The target is ADP-ribose pyrophosphatase from Pseudomonadota.

Target sequence: MASVPLPTEKAELVERTVAFQGYFRVARYLFRHTLYQGGMSGAIKREVFERGQAAAVLPYDPIRDEVVLIRQFRAGSYVAGRHPWGWETVAGIIEDGETPDDVARREAVEEAAVTITDLLPMGTVILSPGACSETCTSFLGRADTTGVGGIFGLASENENILVKAVPFAEARGLLDRNEVDNAVAVMALQWLALRRDEVRNRWR

Starting binder: GYEDEDDGSPADRRRREERERRRRERRRERLAQYVERNLPYVNDPAEFERRHDRLLARFERGELTDTEFYERLAALVARFRK

Backbone model:
């Protein structure tokens, strides 16, 4: 789902030029858009960090009342001056031929060795709409957390992922103390906090 | 992930094919970790592993979509979990 346009909201893409191409891409865009008081803007130059679409899943055991969280080094957090290991949901980039559901199920298996047996959609968000094109489609995923935990990742890829099954009350404490600062993870935990009783009834 | 731009040349095709091969190898390795971590928690681990291997082989042959593979994996685990 996306924001519903108001009647006067229109935009024109005038030009796109790749400004930087490394592992990541930054493109320079020239836009014109409508003004709320009427008429069109002047030409507006914006640099956009172009990213694909992501999917995420918060695995949840409704019997044990536990969520699965992961932890790994993040360069962006380091550069932002924050502790670079934070609690996250399972997530990954949507590749050609995959649906967001596919990615949620695949990444739970690959990152956390957890099998998702049902999915509830949380919605799609754009992470930083002023500068970045990346979206994330998130789900709550039904799981059995028995035996979940450990260290995962491919050493050949320099991946090192800590996986933990966390009682929801503890995860809620992390959220309340801002010990989770990843936007997708915060949103997922808040979503569950609002709906936990309903979810437990649905998946019983 | 990030992918290089392709121009359709033989060199670009070889690079694309190599990236795809590496992606499949990583997936196989990750699924091996998955199986290893789940074996203590399933009934009849030998039969679980055989069924998983057959399912993965079908997927690698292109007989299953991603959706079909992961749905069947979920059903297999549901059947075998202790």
């Amino acid at each position: 789902m996306a924001s519903v346009p108001l009647p006067t909201e229109k935009a024109e893409l005038v030009e796109r030029t790749v400004a930087f191409q490394g592992y990541f891409r930054v493109a320079r865009y020239l836009f014109r858009h409508t003004l709320y008081q009427g008429g069109m803007s002047g030409a507006i130059k914006r640099e956009v960090f172009e990213r694909g679409q992501a999917a995420a899943v918060l695995p949840y055991d409704p019997i044990r009342d536990e969520v699965v969280l992961i932890r790994q080094f993040r360069a962006g957090s380091y550069v932002a001056g924050r502790h670079p290991w934070g609690w996250e949901t399972v997530a990954g980039i949507i590749e050609d031929g995959e649906t967001p559901d596919d990615v949620a199920r695949r990444e739970a298996v690959e990152e956390a060795a957890v099998t998702i047996t049902d999915l509830l959609p949380m919605g799609t968000v754009i992470l930083s709409p002023g500068a970045c094109s990346e979206t994330c489609t998130s789900f709550l995923g039904r799981a059995d957390t028995t035996g979940v935990g450990g260290i995962f990742g491919l050493a050949s890829e320099n991946e090192n992922i800590l996986v933990k099954a966390v009682p929801f009350a503890e995860a809620r404490g992390l959220l309340d103390r801002n010990e989770v600062d990843n936007a997708v993870a915060v949103m997922a935990l808040q979503w569950l906090a609002l709906r936990r009783d309903e979810v437990r009834n649905r998946w019983r | 992930g990030y992918e290089d731009e392709d121009d359709g040349s033989p060199a670009d095709r070889r690079r694309r094919e190599e990236r795809e091969r590496r992606r499949r190898e990583r997936r196989r390795e990750r699924l091996a970790q998955y199986v290893e971590r789940n074996l203590p928690y399933v009934n009849d681990p030998a039969e679980f592993e055989r069924r998983h291997d057959r399912l993965l082989a079908r997927f690698e042959r292109g007989e299953l979509t991603d959706t079909e593979f992961y749905e069947r994996l979920a059903a297999l685990v549901a059947r075998f979990r202790k």

Every structure and outcome here is a computed prediction, not a laboratory measurement.

## Variant 1

Q: Following Q33Y/R81N, how does the binder compare with the starting design, our first incumbent?

A: It is predicted to bind far worse. In the incumbent, Q33 hydrogen-bonds to the target's G153 backbone, while R81 forms a salt bridge with target D144 and bonds to the T146 backbone. The variant cannot be placed reliably, and either edit could be responsible.

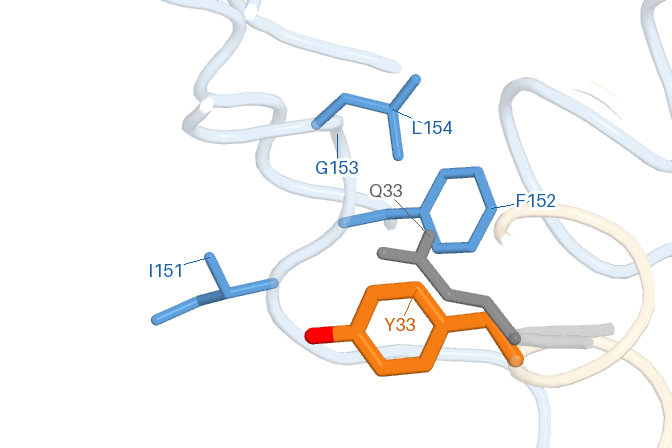
Q33Y near target F152, G153 and L154, with the old side chain gray, the new one orange and target residues blue. These views use one predicted model apiece and draw its polar contacts as dashes; only those that persist from model to model count as bonds in the text.

## Variant 2

Q: Would you say T67K/A74S pushes affinity up or down?

A: Neither, the prediction suggests. Binder K67 rests against target D102 without threonine's hydrogen bonds, and S74, like alanine, only grazes target T115 through T117. Binder Y70 gains a hydrogen bond to target E110, perhaps compensating. Neither edit is kept.

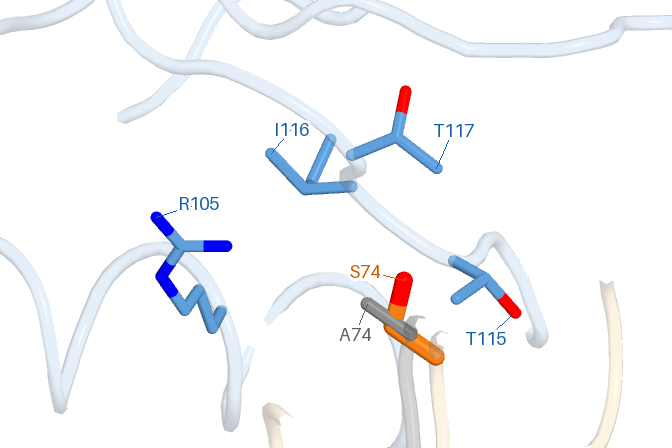
A74S near target T115, I116 and T117.

## Variant 3

Q: Does the R30Y/D66E variant bind less well than the incumbent?

A: No, it is predicted to bind better, and both edits carry forward. Binder Y30 keeps arginine's packing against target E110 and L154, replacing the salt bridge to E159 with a hydrogen bond. Binder E66, longer than aspartate, reaches target R106 for a salt bridge, though it remains near acidic E98 and D102. Binder R23 also pairs with target E95, while some backbone hydrogen bonds disappear. Neither edit can take sole credit.

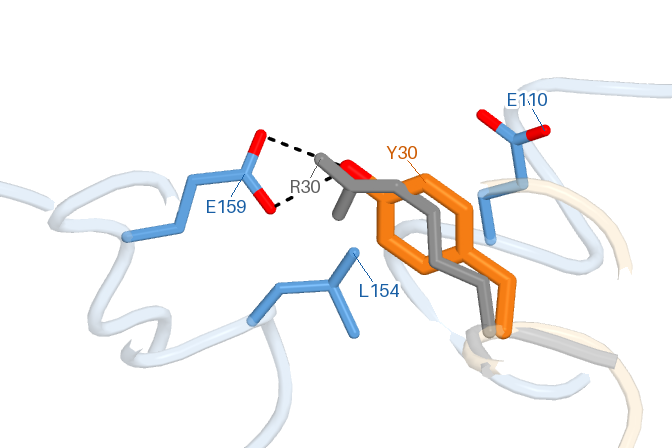
R30Y beside target E110, L154 and E159.

## Variant 4

Q: After R23M, how does binding compare with the incumbent's?

A: It is predicted to be worse, so R23 stays. Neutral methionine loses the salt bridge to target E95 and finds no lasting contact, suggesting that charge matters here.

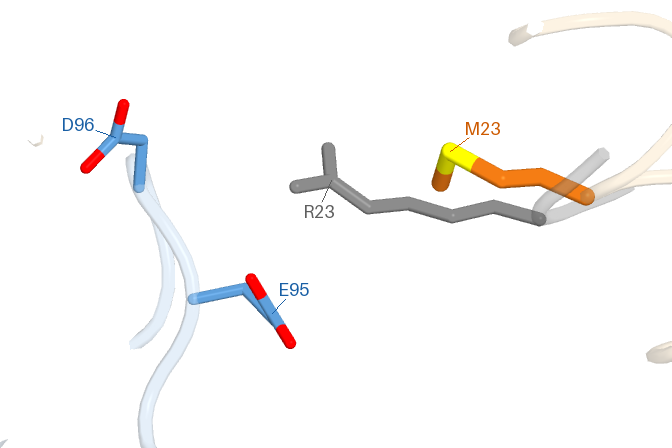
R23M near target E95 and D96.

## Variant 5

Q: Which way do you think R26K moves affinity?

A: Neither way, as modelled. Lysine preserves the packing against target L154 and E157 and adds a salt bridge to E157, with no evident benefit. R26 stays.

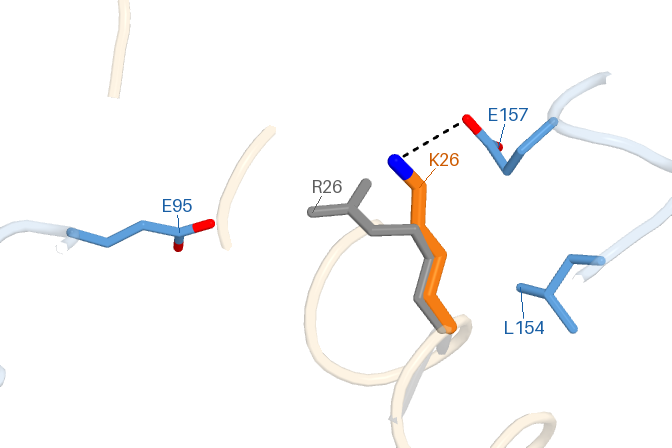
R26K with target E95, L154 and E157.

## Variant 6

Q: Does R37H leave the binder weaker than the incumbent?

A: No, predicted binding improves, and H37 is kept. Arginine hydrogen-bonds to the target backbone at G147 and G149 and lies against F152. Histidine gives up the G149 bond but adds packing against target A113, whose backbone again bonds to binder N38. The compact ring may fit these loops more snugly.

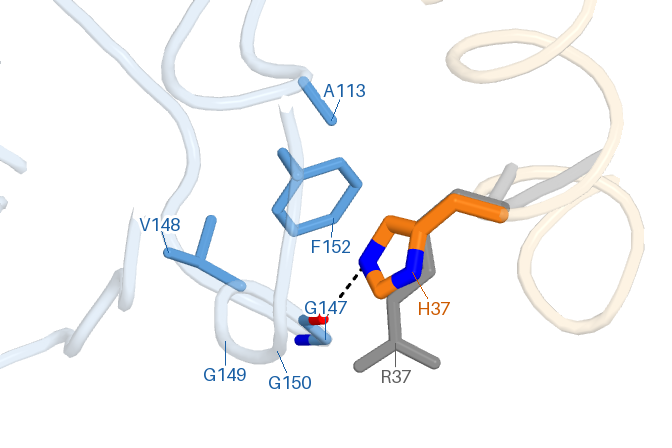
R37H among target A113, G147, G149 and F152.

## Variant 7

Q: With Y70K/R81V, how does the binder measure up to the incumbent?

A: Predicted binding is far worse, with no dependable placement on the target. Binder Y70 normally lies across R105, R106 and V109 of a target helix, where lysine would bring positive charge near arginines. Valine cannot reproduce R81's salt bridge to target D144. Either loss may matter, and both edits are dropped.

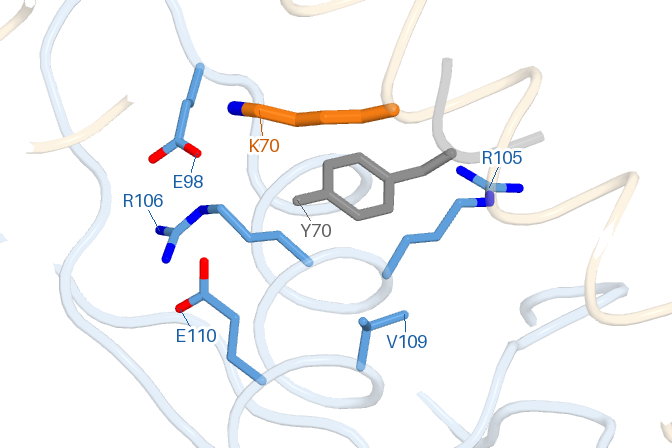
Y70K, laid onto the earlier design's pose, near target R105, R106 and V109.

## Variant 8

Q: In your view, does Y30T/R81W raise or lower affinity?

A: It lowers predicted affinity greatly, and the incumbent stands. Threonine is probably too short to match Y30's contacts with target E110, L154 and E159, and tryptophan lacks the charge to pair with target D144. No trustworthy pose emerges, and the edits' effects cannot be separated.

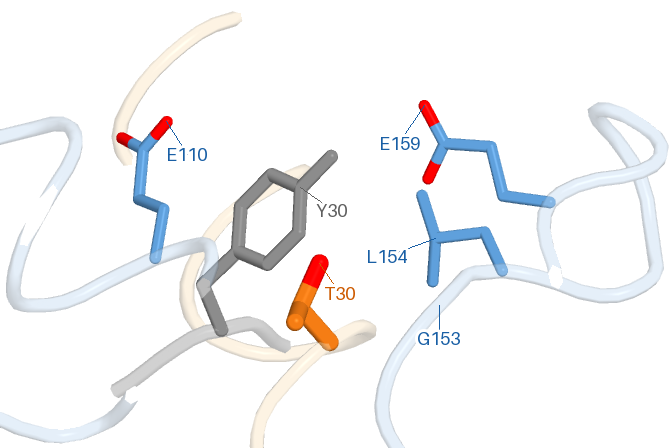
Y30T near target E110, L154 and E159.

## Variant 9

Q: Does the Y34F variant bind less well than the incumbent?

A: No, it is computed to bind better and becomes the incumbent. Y34 sits against target V109, A113, V114 and T115, by now without a hydrogen bond to the target. Phenylalanine retains all but the V114 contact. This largely nonpolar patch plausibly prefers a ring without a hydroxyl to bury.

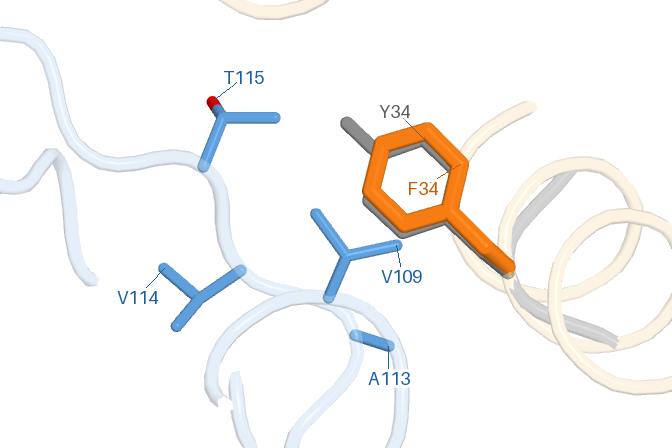
Y34F beside target V109, A113, V114 and T115.

## Variant 10

Q: Following N38V/E71Y, how does binding compare?

A: It is predicted to be comparable. Binder N38's hydrogen bond to the target's A113 backbone goes, as does E71's salt bridge to target R105, and the replacements merely brush those partners. These bonds may be dispensable, or offset by new packing elsewhere. Neither edit is kept.

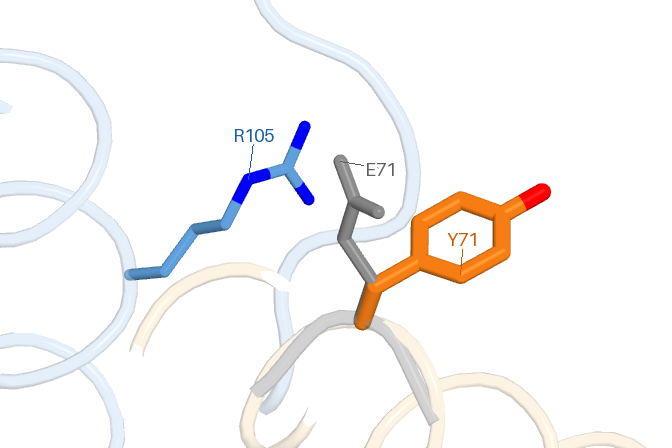
E71Y beside target R105.

## Variant 11

Q: Would you expect G1L/Y70R to push affinity up or down?

A: Far down, in the prediction, so the incumbent remains. Binder position 1 has no lasting contact either way. R70 loses tyrosine's packing against target R105, R106 and V109, the binder shifts, and its E66 parts from target R106. Charge repulsion is a plausible cause, although Y70R is not tested alone.

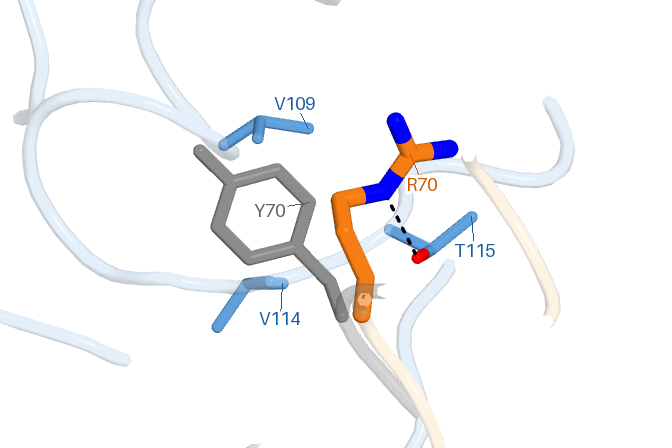
Y70R near target V109, V114 and T115, with the old binder laid onto the new pose.

## Variant 12

Q: Does R23K weaken binding relative to the incumbent?

A: No, modelled binding is about the same, and R23 stays. Lysine preserves the salt bridge to target E95 that methionine loses, supporting the idea that positive charge is what counts.

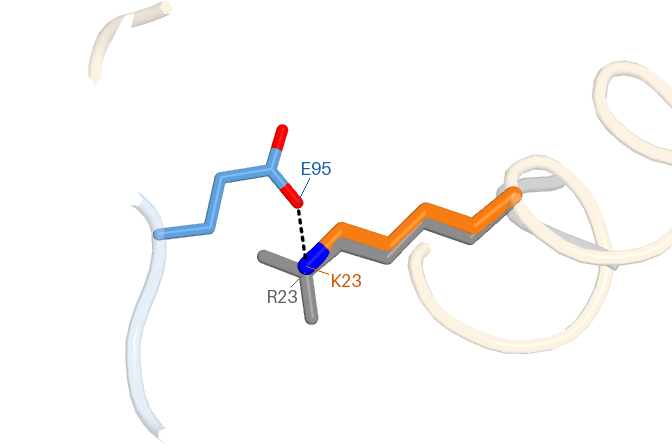
R23K beside target E95.

## Variant 13

Q: After Y30W, how does the binder compare with the incumbent?

A: It is predicted to bind worse, so Y30 stays. Tryptophan still packs against target E110 and L154 and hydrogen-bonds to E159, so these contacts do not explain the decline. Binder R23 does come near the like-charged target R106, which might contribute.

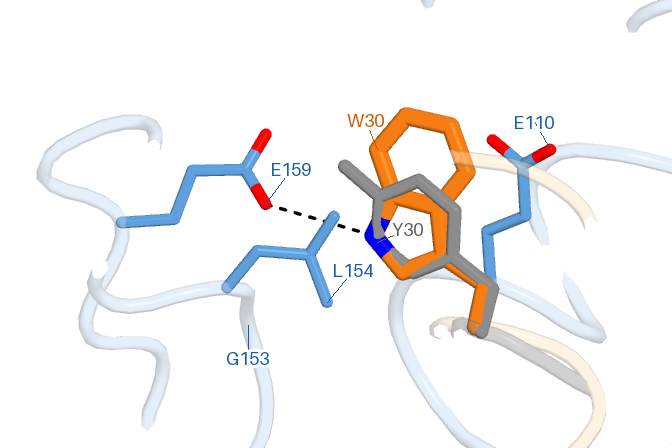
Y30W beside target E110, L154 and E159.

## Variant 14

Q: What is your guess for Y2M, affinity up or down?

A: Neither, by the prediction. Tyrosine only skims target Y23 and R25, and methionine only skims target Q21 and R25, so little seems at stake. Y2 stays.

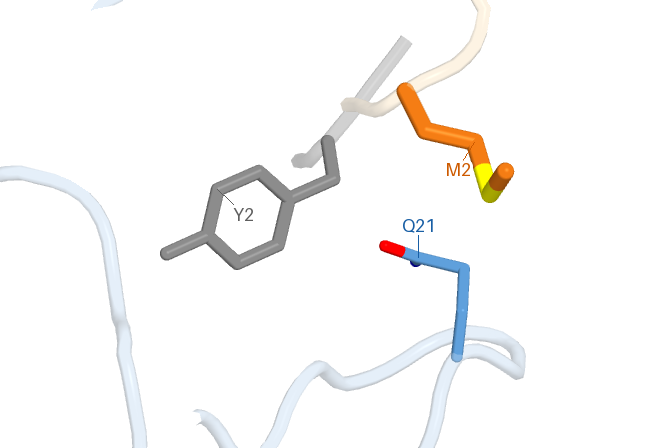
Y2M near target Q21, with the old binder laid onto the new pose.

## Variant 15

Q: Does the R22E variant bind less well than the incumbent?

A: No, it is predicted to bind about as well. Reversing the charge removes a salt bridge to target E157 and leaves no stable contact, suggesting that this bridge contributes little. The edit is not kept.

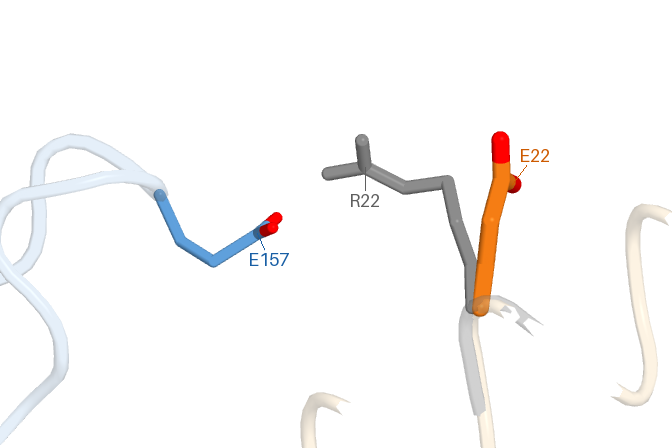
R22E near target E157.

## Variant 16

Q: Following T67R, how does binding compare?

A: Predicted binding is comparable, and T67 stays. Arginine exchanges threonine's hydrogen bond to target D102 for a salt bridge and also bonds to target T99. Its closeness to positively charged target R105 may cancel any gain.

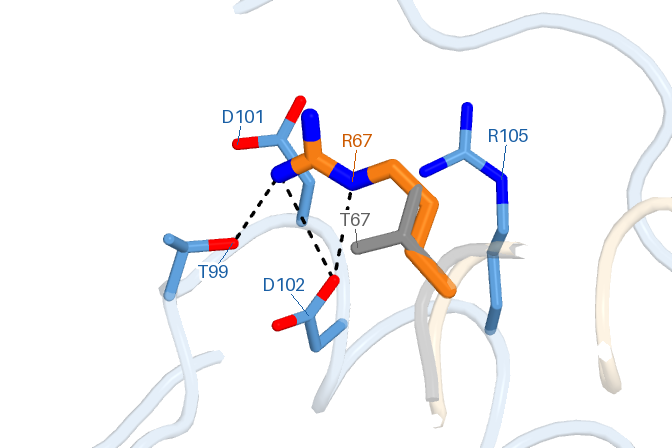
T67R among target T99, D102 and R105.

## What the predictions favor

The best design overall carries R30Y/Y34F/R37H/D66E and is predicted to bind far better than the start.

Final binder: GYEDEDDGSPADRRRREERERRRRERRREYLAQFVEHNLPYVNDPAEFERRHDRLLARFERGELTETEFYERLAALVARFRK

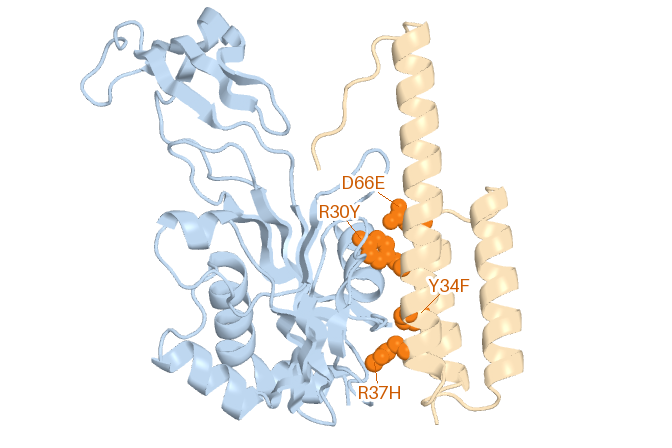
The final complex, with the target pale blue, the binder pale orange and side chains that differ from the start as orange spheres.

On the binder's first helix, the predictions favor rings matched to their surroundings: phenylalanine at 34 against target V109, A113 and T115, histidine at 37 against target A113 and F152, and tyrosine over tryptophan at 30, by target E110, L154 and E159. They also favor arginine or lysine at 23, facing target E95.

Further along, the favored binder has Y70 against the target helix, E66 paired with target R106, and R81 paired with target D144. These preferences are less certain because each comes from combined edits, but every variant replacing Y70 or R81 is predicted to bind far worse.

The predictions therefore argue against replacing those residues, removing the charge at binder position 23 or enlarging the ring at 30. Binder positions 2, 22, 26, 38, 67, 71 and 74 tolerate the edits tried, and an extra salt bridge does not by itself ensure better predicted binding.